# Side-chain changes in a nanobody against an SMI1/KNR4 family protein

The target was an SMI1/KNR4 family protein from Comamonadaceae, possibly a single domain of it.

Target sequence: MEQPSSSPTVRLDEAALRAIASAYPGLAADYLAYLRDTGWGESASGCMIYSAPVPAHEIYGPDAALGGKLLLGDDFQGHCLGYDLQARCYGEVSPEGLWQPWPADQGLASYVA

Its site consisted mostly of loops, with contributions from helix and strand, and mixed aromatic and aliphatic side chains with polar and acidic ones. The binder was a 118-residue nanobody, numbered here sequentially rather than by an antibody scheme.

Starting sequence: QWQLVESGGGLVQAGGSLRLSCTASGFTISNYLMGWYRQTAGNEREWVAFITDGGQAVYADSVKGRFTISRDNAKNTVYLQMNSLKPEDTAVYYCAAHPGPRLSHAHWGQGTPVTVSS

Modelled complex:
């Protein structure tokens, strides 16, 4: 905030949060809590957090080995934050579409803080 | 090749208006969060506005009420209508798409310069 003004974040209301949770059962609780308590937009770390998950296949195409993965944000440099609904873990997708899972106990805070 | 190309900048008197365009090629913007940023020499890029795939717009406090972001998915283009321009709006304006994994190679183009004279 100090100098150039950072983008604001926009919190989601309960109806929007319920819609996301219904669309993606098993989605990480700390991602939904972040959307409620802080909101989508440019995070404190400078990375973008989206207002809703984006299925990775919509971006990388059906031939990419990204089935069951959602994109939740990006670093403005072509690396996306993702979530694997089957493994229930966060990870990253490289600009080339390569998945790198995070440890199962690593949460969203390490990306947004 | 995925590209975003900004246009519509120029020299304008304070109080004037400009309409910037950002046209995508190589991908369709329909499912993307689109944004505008601006940068003055020697400073970091400053966020200006976002528009969601559903059309929800948000603005930096410094431009609220003067700037309007819009999208035309049929033309694969995002616009920034800038009214009541001030000298402090002088900058190079860039657009961005999110998610932007394939756009990282051309994520920030040359932009479109806007100069607001007093």
């Amino acid at each position: 905030m100090e100098q150039p003004s950072s983008s604001p974040t926009v919190r989601l209301d309960e109806a929007a949060l319920r819609a996301i949770a219904s669309a993606y059962p098993g989605l990480a609780a700390d991602y939904l809590a972040y959307l409620r308590d802080t909101g989508w937009g440019e995070s404190a770390s400078g990375c973008m957090i989206y207002s809703a998950p984006v299925p990775a296949h919509e971006i990388y195409g059906p031939d990419a080995a990204l089935g069951g993965k959602l994109l939740l944000g990006d670093d403005f440099q072509g690396h996306c934050l993702g979530y694997d609904l089957q493994a229930r873990c966060y990870g990253e997708v490289s600009p080339e579409g390569l998945w790198q899972p995070w440890p199962a106990d690593q949460g969203l805070a390490s990306y947004v803080a | 090749q995925w590209q975003l190309v900004e246009s519509g900048g120029g020299l304008v008197q304070a109080g004037g208006s400009l309409r910037l365009s950002c046209t995508a090629s190589g991908f369709t913007i329909s499912n993307y969060l689109m944004g505008w940023y601006r940068q003055t020499a020697g400073n970091e890029r400053e966020w200006v506005a976002f528009i969601t795939d559903g059309g929800q717009a948000v603005y930096a406090d410094s431009v609220k009420g003067r700037f309007t972001i819009s999208r035309d998915n049929a033309k694969n283009t995002v616009y920034l209508q800038m009214n009541s321009l001030k000298p402090e709006d002088t900058a190079v304006y860039y657009c961005a798409a999110h998610p932007g994994p394939r756009l990282s190679h051309a994520h920030w183009g040359q932009g479109t310069p806007v100069t607001v004279s007093s």

All structures and binding effects were computed, not measured. Each trial modified the current lead, the best design up to that point.

## Trial 1: V to I at position 58, H to W at 98, S to N at 104

In CDR2, V58 touched target V10 and W40. In CDR3, H98 lay against target M48, Y50 and F76 and hydrogen-bonded to D74, while S104 met target Q77.

Predicted binding was improved, and all three changes were kept. W98 retained the hydrophobic partners without the hydrogen bond, I58 touched target W40, and N104 had no stable partner. Binder Y37 gained a hydrogen bond to target E42, while binder Y32 loosened from target I59. The broad indole may have suited the hydrophobic patch, but this trial could not apportion credit.

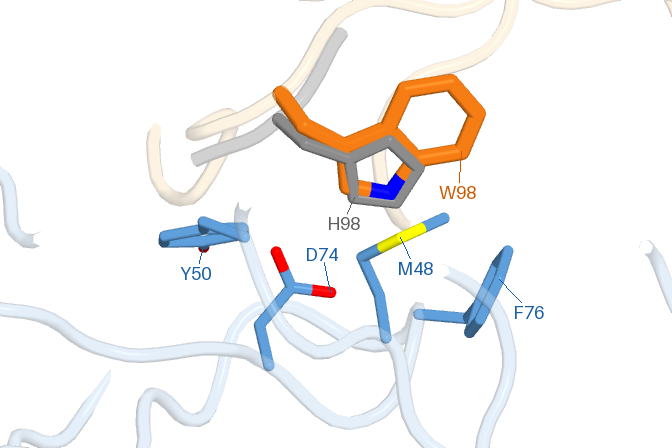
H (gray) to W (orange) at position 98, with target M48, Y50, D74 and F76 in blue. In every panel, a dashed line is a polar contact in that particular model; only those that persist from model to model count as bonds in the text.

## Trial 2: A to R at position 106

A106 in CDR3 had no lasting contact with the target. With arginine there, the design underperformed in silico and was set aside. It could not be placed reliably, so the cause remained unclear.

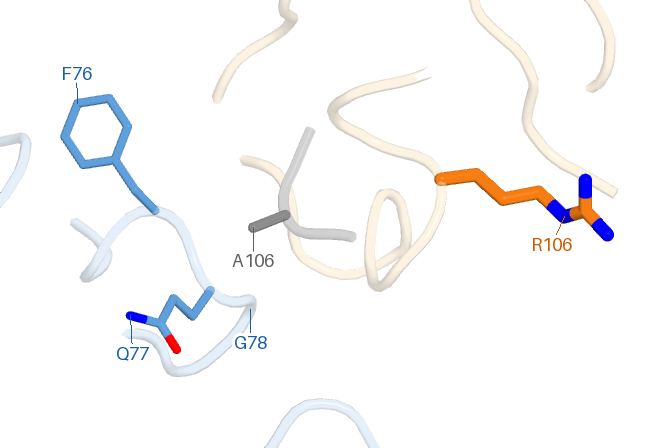
A to R at position 106, overlaid on the earlier pose beside target F76, Q77 and G78.

## Trial 3: L to V at position 33, I to W at 58, P to W at 101

L33 in CDR1 and I58 in CDR2 both touched target W40, and P101 in CDR3 nestled against target I59, Y60, G78 and C80. The modelled interaction became far weaker, and the changes were dropped. No dependable pose emerged. Two added tryptophans may have crowded the interface, though no single change could be blamed.

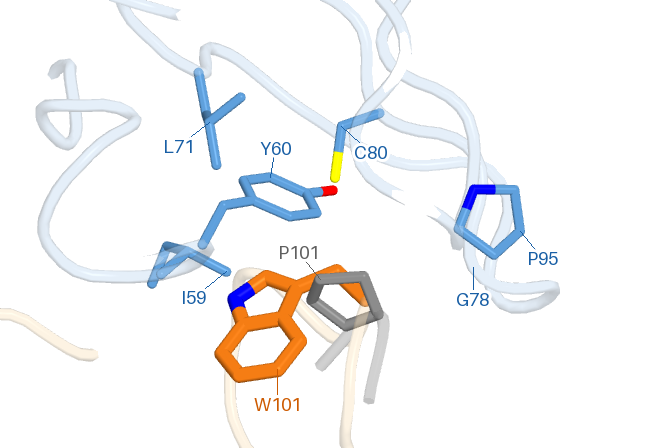
P to W at position 101, near target I59, Y60, G78 and C80.

## Trial 4: P to M at position 101

Here only P101 was replaced, at its seat against target I59, Y60, G78 and C80. Predicted binding was sharply reduced, so proline stayed. The variant's placement was uncertain, but flexible methionine plausibly failed to preserve a loop shape set by proline's ring.

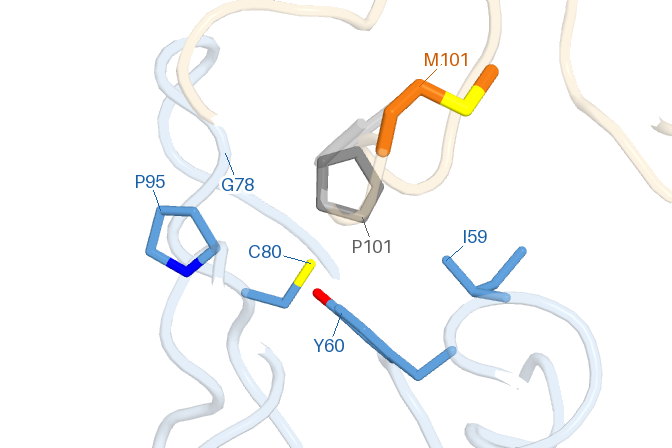
P to M at position 101, with target I59, Y60, G78 and C80.

## Trial 5: Y to R at position 32

Y32 in CDR1 only grazed target I59. The arginine variant outperformed the current lead in silico and replaced it. R32 also just brushed that residue, but binder N31 gained a hydrogen bond to target E58. Binder P99 picked up target L71, and binder P101 lost target C80. A positive charge may have suited this acidic target, helping neighbouring residues settle.

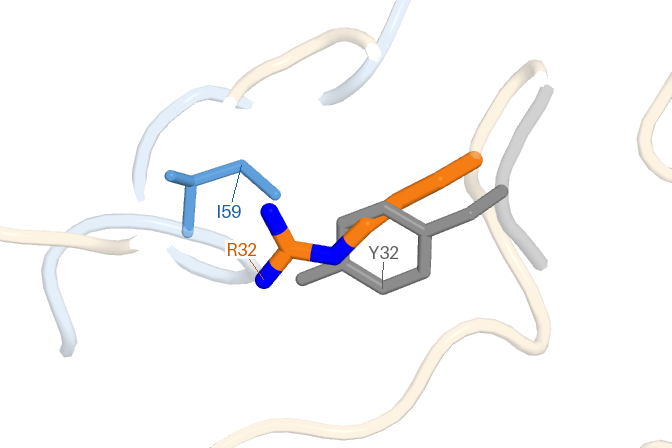
Y to R at position 32, beside target I59.

## Trial 6: D to K at position 53

D53 in CDR2 made marginal contact with target S51. Reversing its charge made the modelled interaction much weaker, and aspartate was retained. K53 skimmed target P53 and V54 in a shifted pose, and binder E46, W47 and F50 lost contacts with target S5 or S7. Added positive charge thus seemed no general advantage, despite the target's acidity.

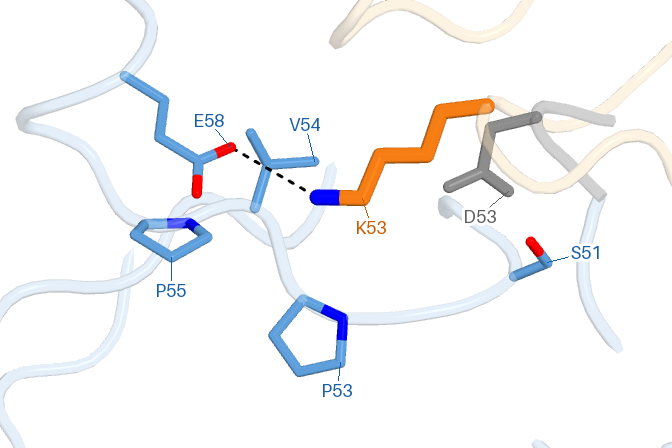
D to K at position 53, near target S51, P53 and V54.

## Trial 7: H to W at position 107

H107 in CDR3 hydrogen-bonded to target D74 and leaned on F76. Tryptophan left predicted binding essentially unchanged and was not adopted. W107 lay against target D74, F76 and Q77, and binder R102 reached target I59. Wider packing perhaps offset the lost hydrogen bond.

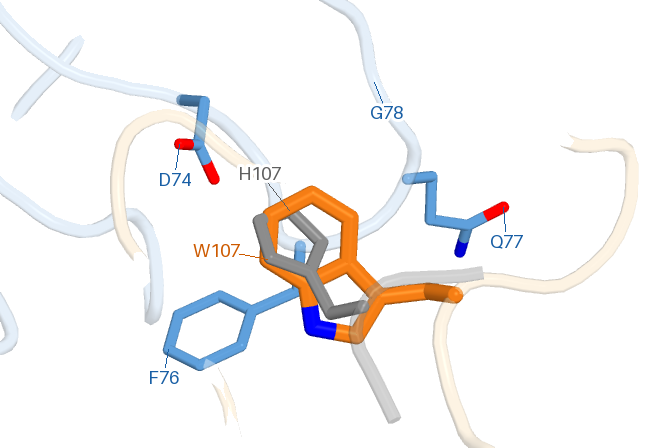
H to W at position 107, with target D74, F76, Q77 and G78.

## Trial 8: W to L at position 98

The binder's W98 spanned target M48, Y50 and F76. Leucine underperformed in silico and was discarded. It reached only the first two, and the pose moved. Binder Y37 and F50 now met target F76, but the hydrogen bonds to target E42 and E58 disappeared. The smaller side chain probably could not bridge the whole patch.

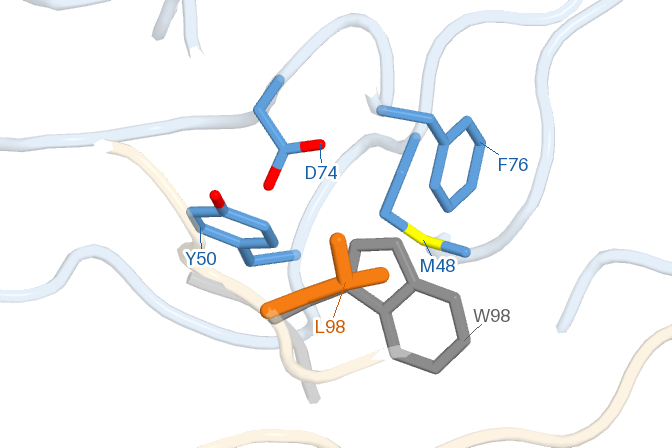
W to L at position 98, with target M48, Y50, D74 and F76.

## Trial 9: I to V at position 58, P to T at 99, L to F at 103

Binder I58 touched target V10 and W40. In CDR3, P99 sat among target Y50, V54, I59 and L71, whereas L103 had no consistent partner. Together the changes greatly reduced predicted binding, and none was kept. No reliable arrangement was found. Polar threonine may have fitted proline's hydrophobic niche poorly, but its effect was not isolated.

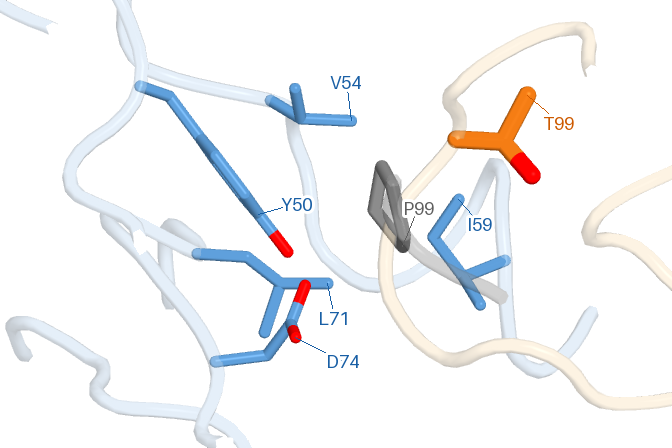
P to T at position 99, among target Y50, V54, I59 and L71.

## Trial 10: F to T at position 50

F50 in CDR2 rested on target S7, W40 and M48. With threonine, the modelled interaction became much stronger, and this variant became the current lead. T50 touched only target W40. Binder L33 gained target Y50, while binder E46 lost target S5. The phenyl ring may have obstructed a closer fit around it, so that a side chain with fewer contacts served better.

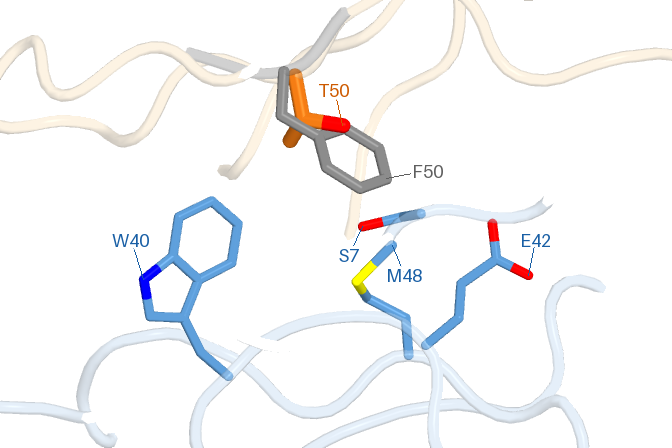
F to T at position 50, with target S7, W40, E42 and M48.

## Trial 11: R to K at position 102

R102 in CDR3 lay along target Y60 and hydrogen-bonded to its backbone. Lysine performed about equally in silico, and arginine stayed. K102 preserved the packing without the hydrogen bond, suggesting that the bond contributed little.

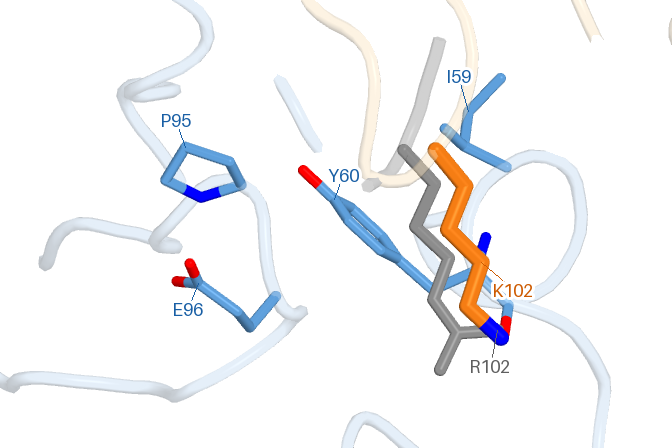
R to K at position 102, near target I59, Y60, P95 and E96.

## Trial 12: H to W at position 107

In the current lead, H107 now both touched target F76 and hydrogen-bonded to its backbone. Predicted binding was reduced with tryptophan, so histidine remained. W107 contacted target F76, Q77 and G78 but made no hydrogen bond. The same exchange had been neutral in trial 7, so histidine's new bond was perhaps harder to replace with packing.

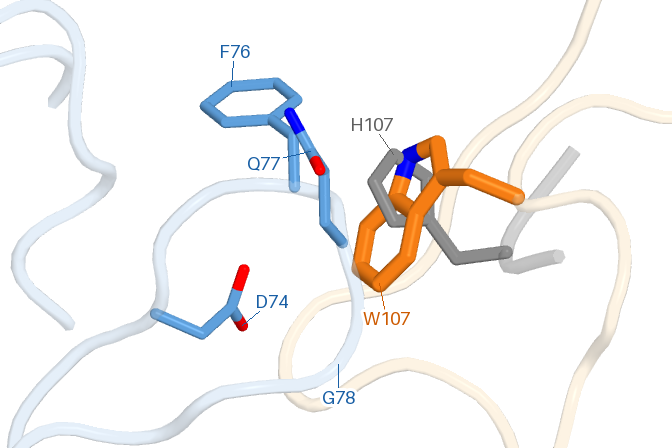
H to W at position 107, beside target D74, F76, Q77 and G78.

## Trial 13: L to P at position 103

L103 in CDR3 lightly brushed target P95 and E96. The modelled interaction held steady with proline, which was not carried forward. P103 grazed target P95, and binder H105 gained target G78. This peripheral position apparently had little need for leucine.

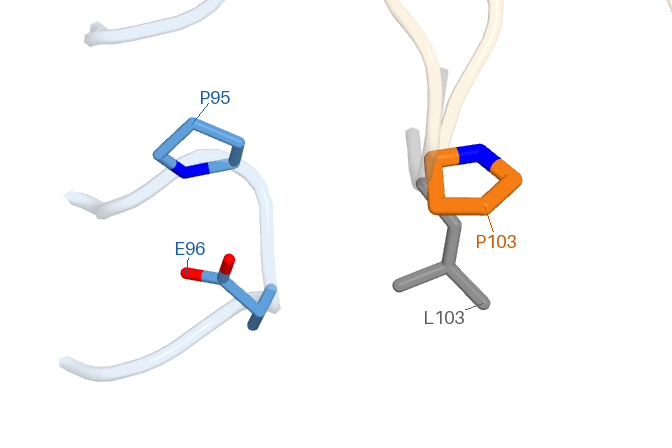
L to P at position 103, near target P95 and E96.

## Trial 14: W to L at position 98

With threonine at binder position 50, W98 still covered target M48, Y50 and F76. The leucine variant underperformed by a wide margin in silico and was rejected. It gave no trustworthy pose to inspect, but the result again suggested a need for a broad side chain.

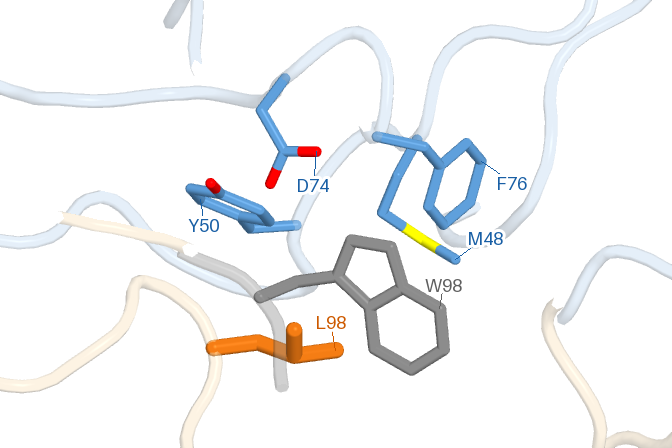
W to L at position 98, beside target M48, Y50, D74 and F76.

## Trial 15: P to G at position 99

The binder's P99 fitted against target Y50, I59 and L71. Glycine greatly reduced predicted binding and was not kept. Its backbone hydrogen-bonded to target Y50 and D74, but the ring's packing was gone, and binder H107 no longer rested against target F76. The new bonds probably could not repay the loss of hydrophobic surface and loop rigidity.

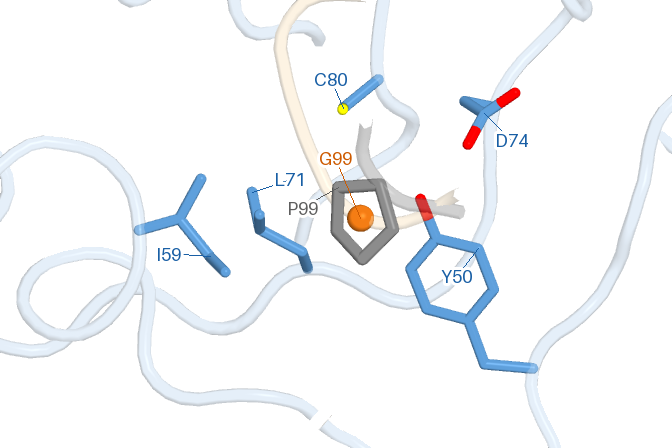
P to G at position 99, among target Y50, I59, L71 and D74.

## Trial 16: W to Y at position 98

Tyrosine replaced the binder's W98 against target M48, Y50 and F76. The modelled interaction grew far weaker, and tryptophan was retained. Y98 touched the same residues, so the contacts alone did not explain the loss. The indole's size and shape may have mattered more than aromatic character itself.

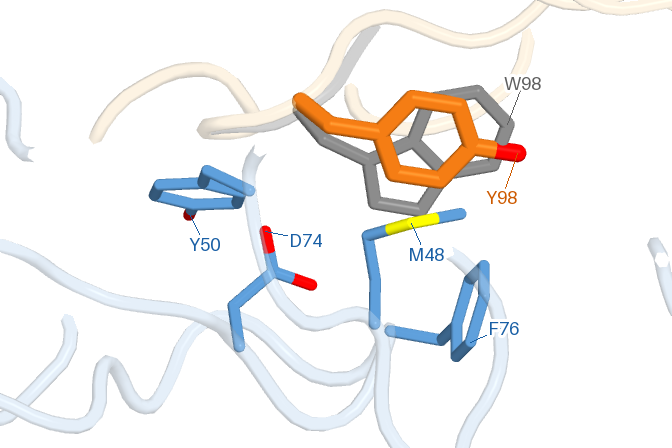
W to Y at position 98, with target M48, Y50, D74 and F76.

## The final design and what the predictions favored

The best design came from trial 10 and far outperformed the start in silico. It carried Y to R at position 32, F to T at 50, V to I at 58, H to W at 98 and S to N at 104.

Final sequence: QWQLVESGGGLVQAGGSLRLSCTASGFTISNRLMGWYRQTAGNEREWVATITDGGQAIYADSVKGRFTISRDNAKNTVYLQMNSLKPEDTAVYYCAAWPGPRLNHAHWGQGTPVTVSS

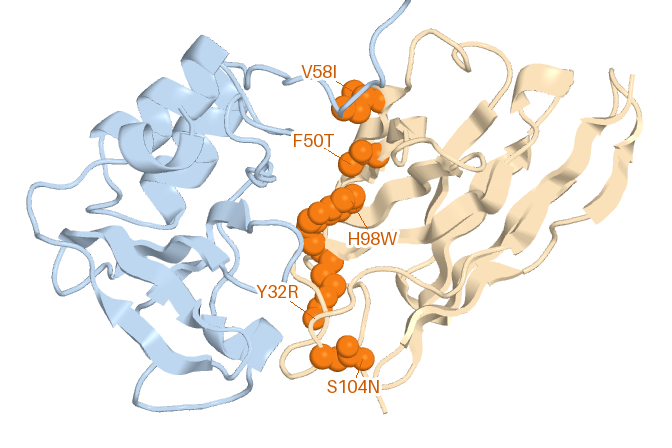
The final complex, with the target pale blue, the binder pale orange and side chains differing from the start as orange spheres.

The predictions favored a CDR3 with tryptophan at 98 across target M48, Y50 and F76, proline at 99 against target Y50, I59 and L71, and another proline at 101. Histidine was preferred at 107, where it hydrogen-bonded to the backbone of target F76, a residue also contacted by framework W108.

Around target W40, the favored design gathered modest side chains, L33, T50, T52 and I58, with a hydrogen bond from binder Q56. Framework W47 lay along target S5 to P8, and binder N31 and Y37 hydrogen-bonded to target E58 and E42, respectively. Arginine was preferred to tyrosine at binder position 32, while 102 tolerated lysine and 103 proline.

The predictions argued against leucine or tyrosine at binder position 98, flexible replacements for the prolines at 99 and 101, bulky phenylalanine at 50, lysine at 53 and arginine at 106.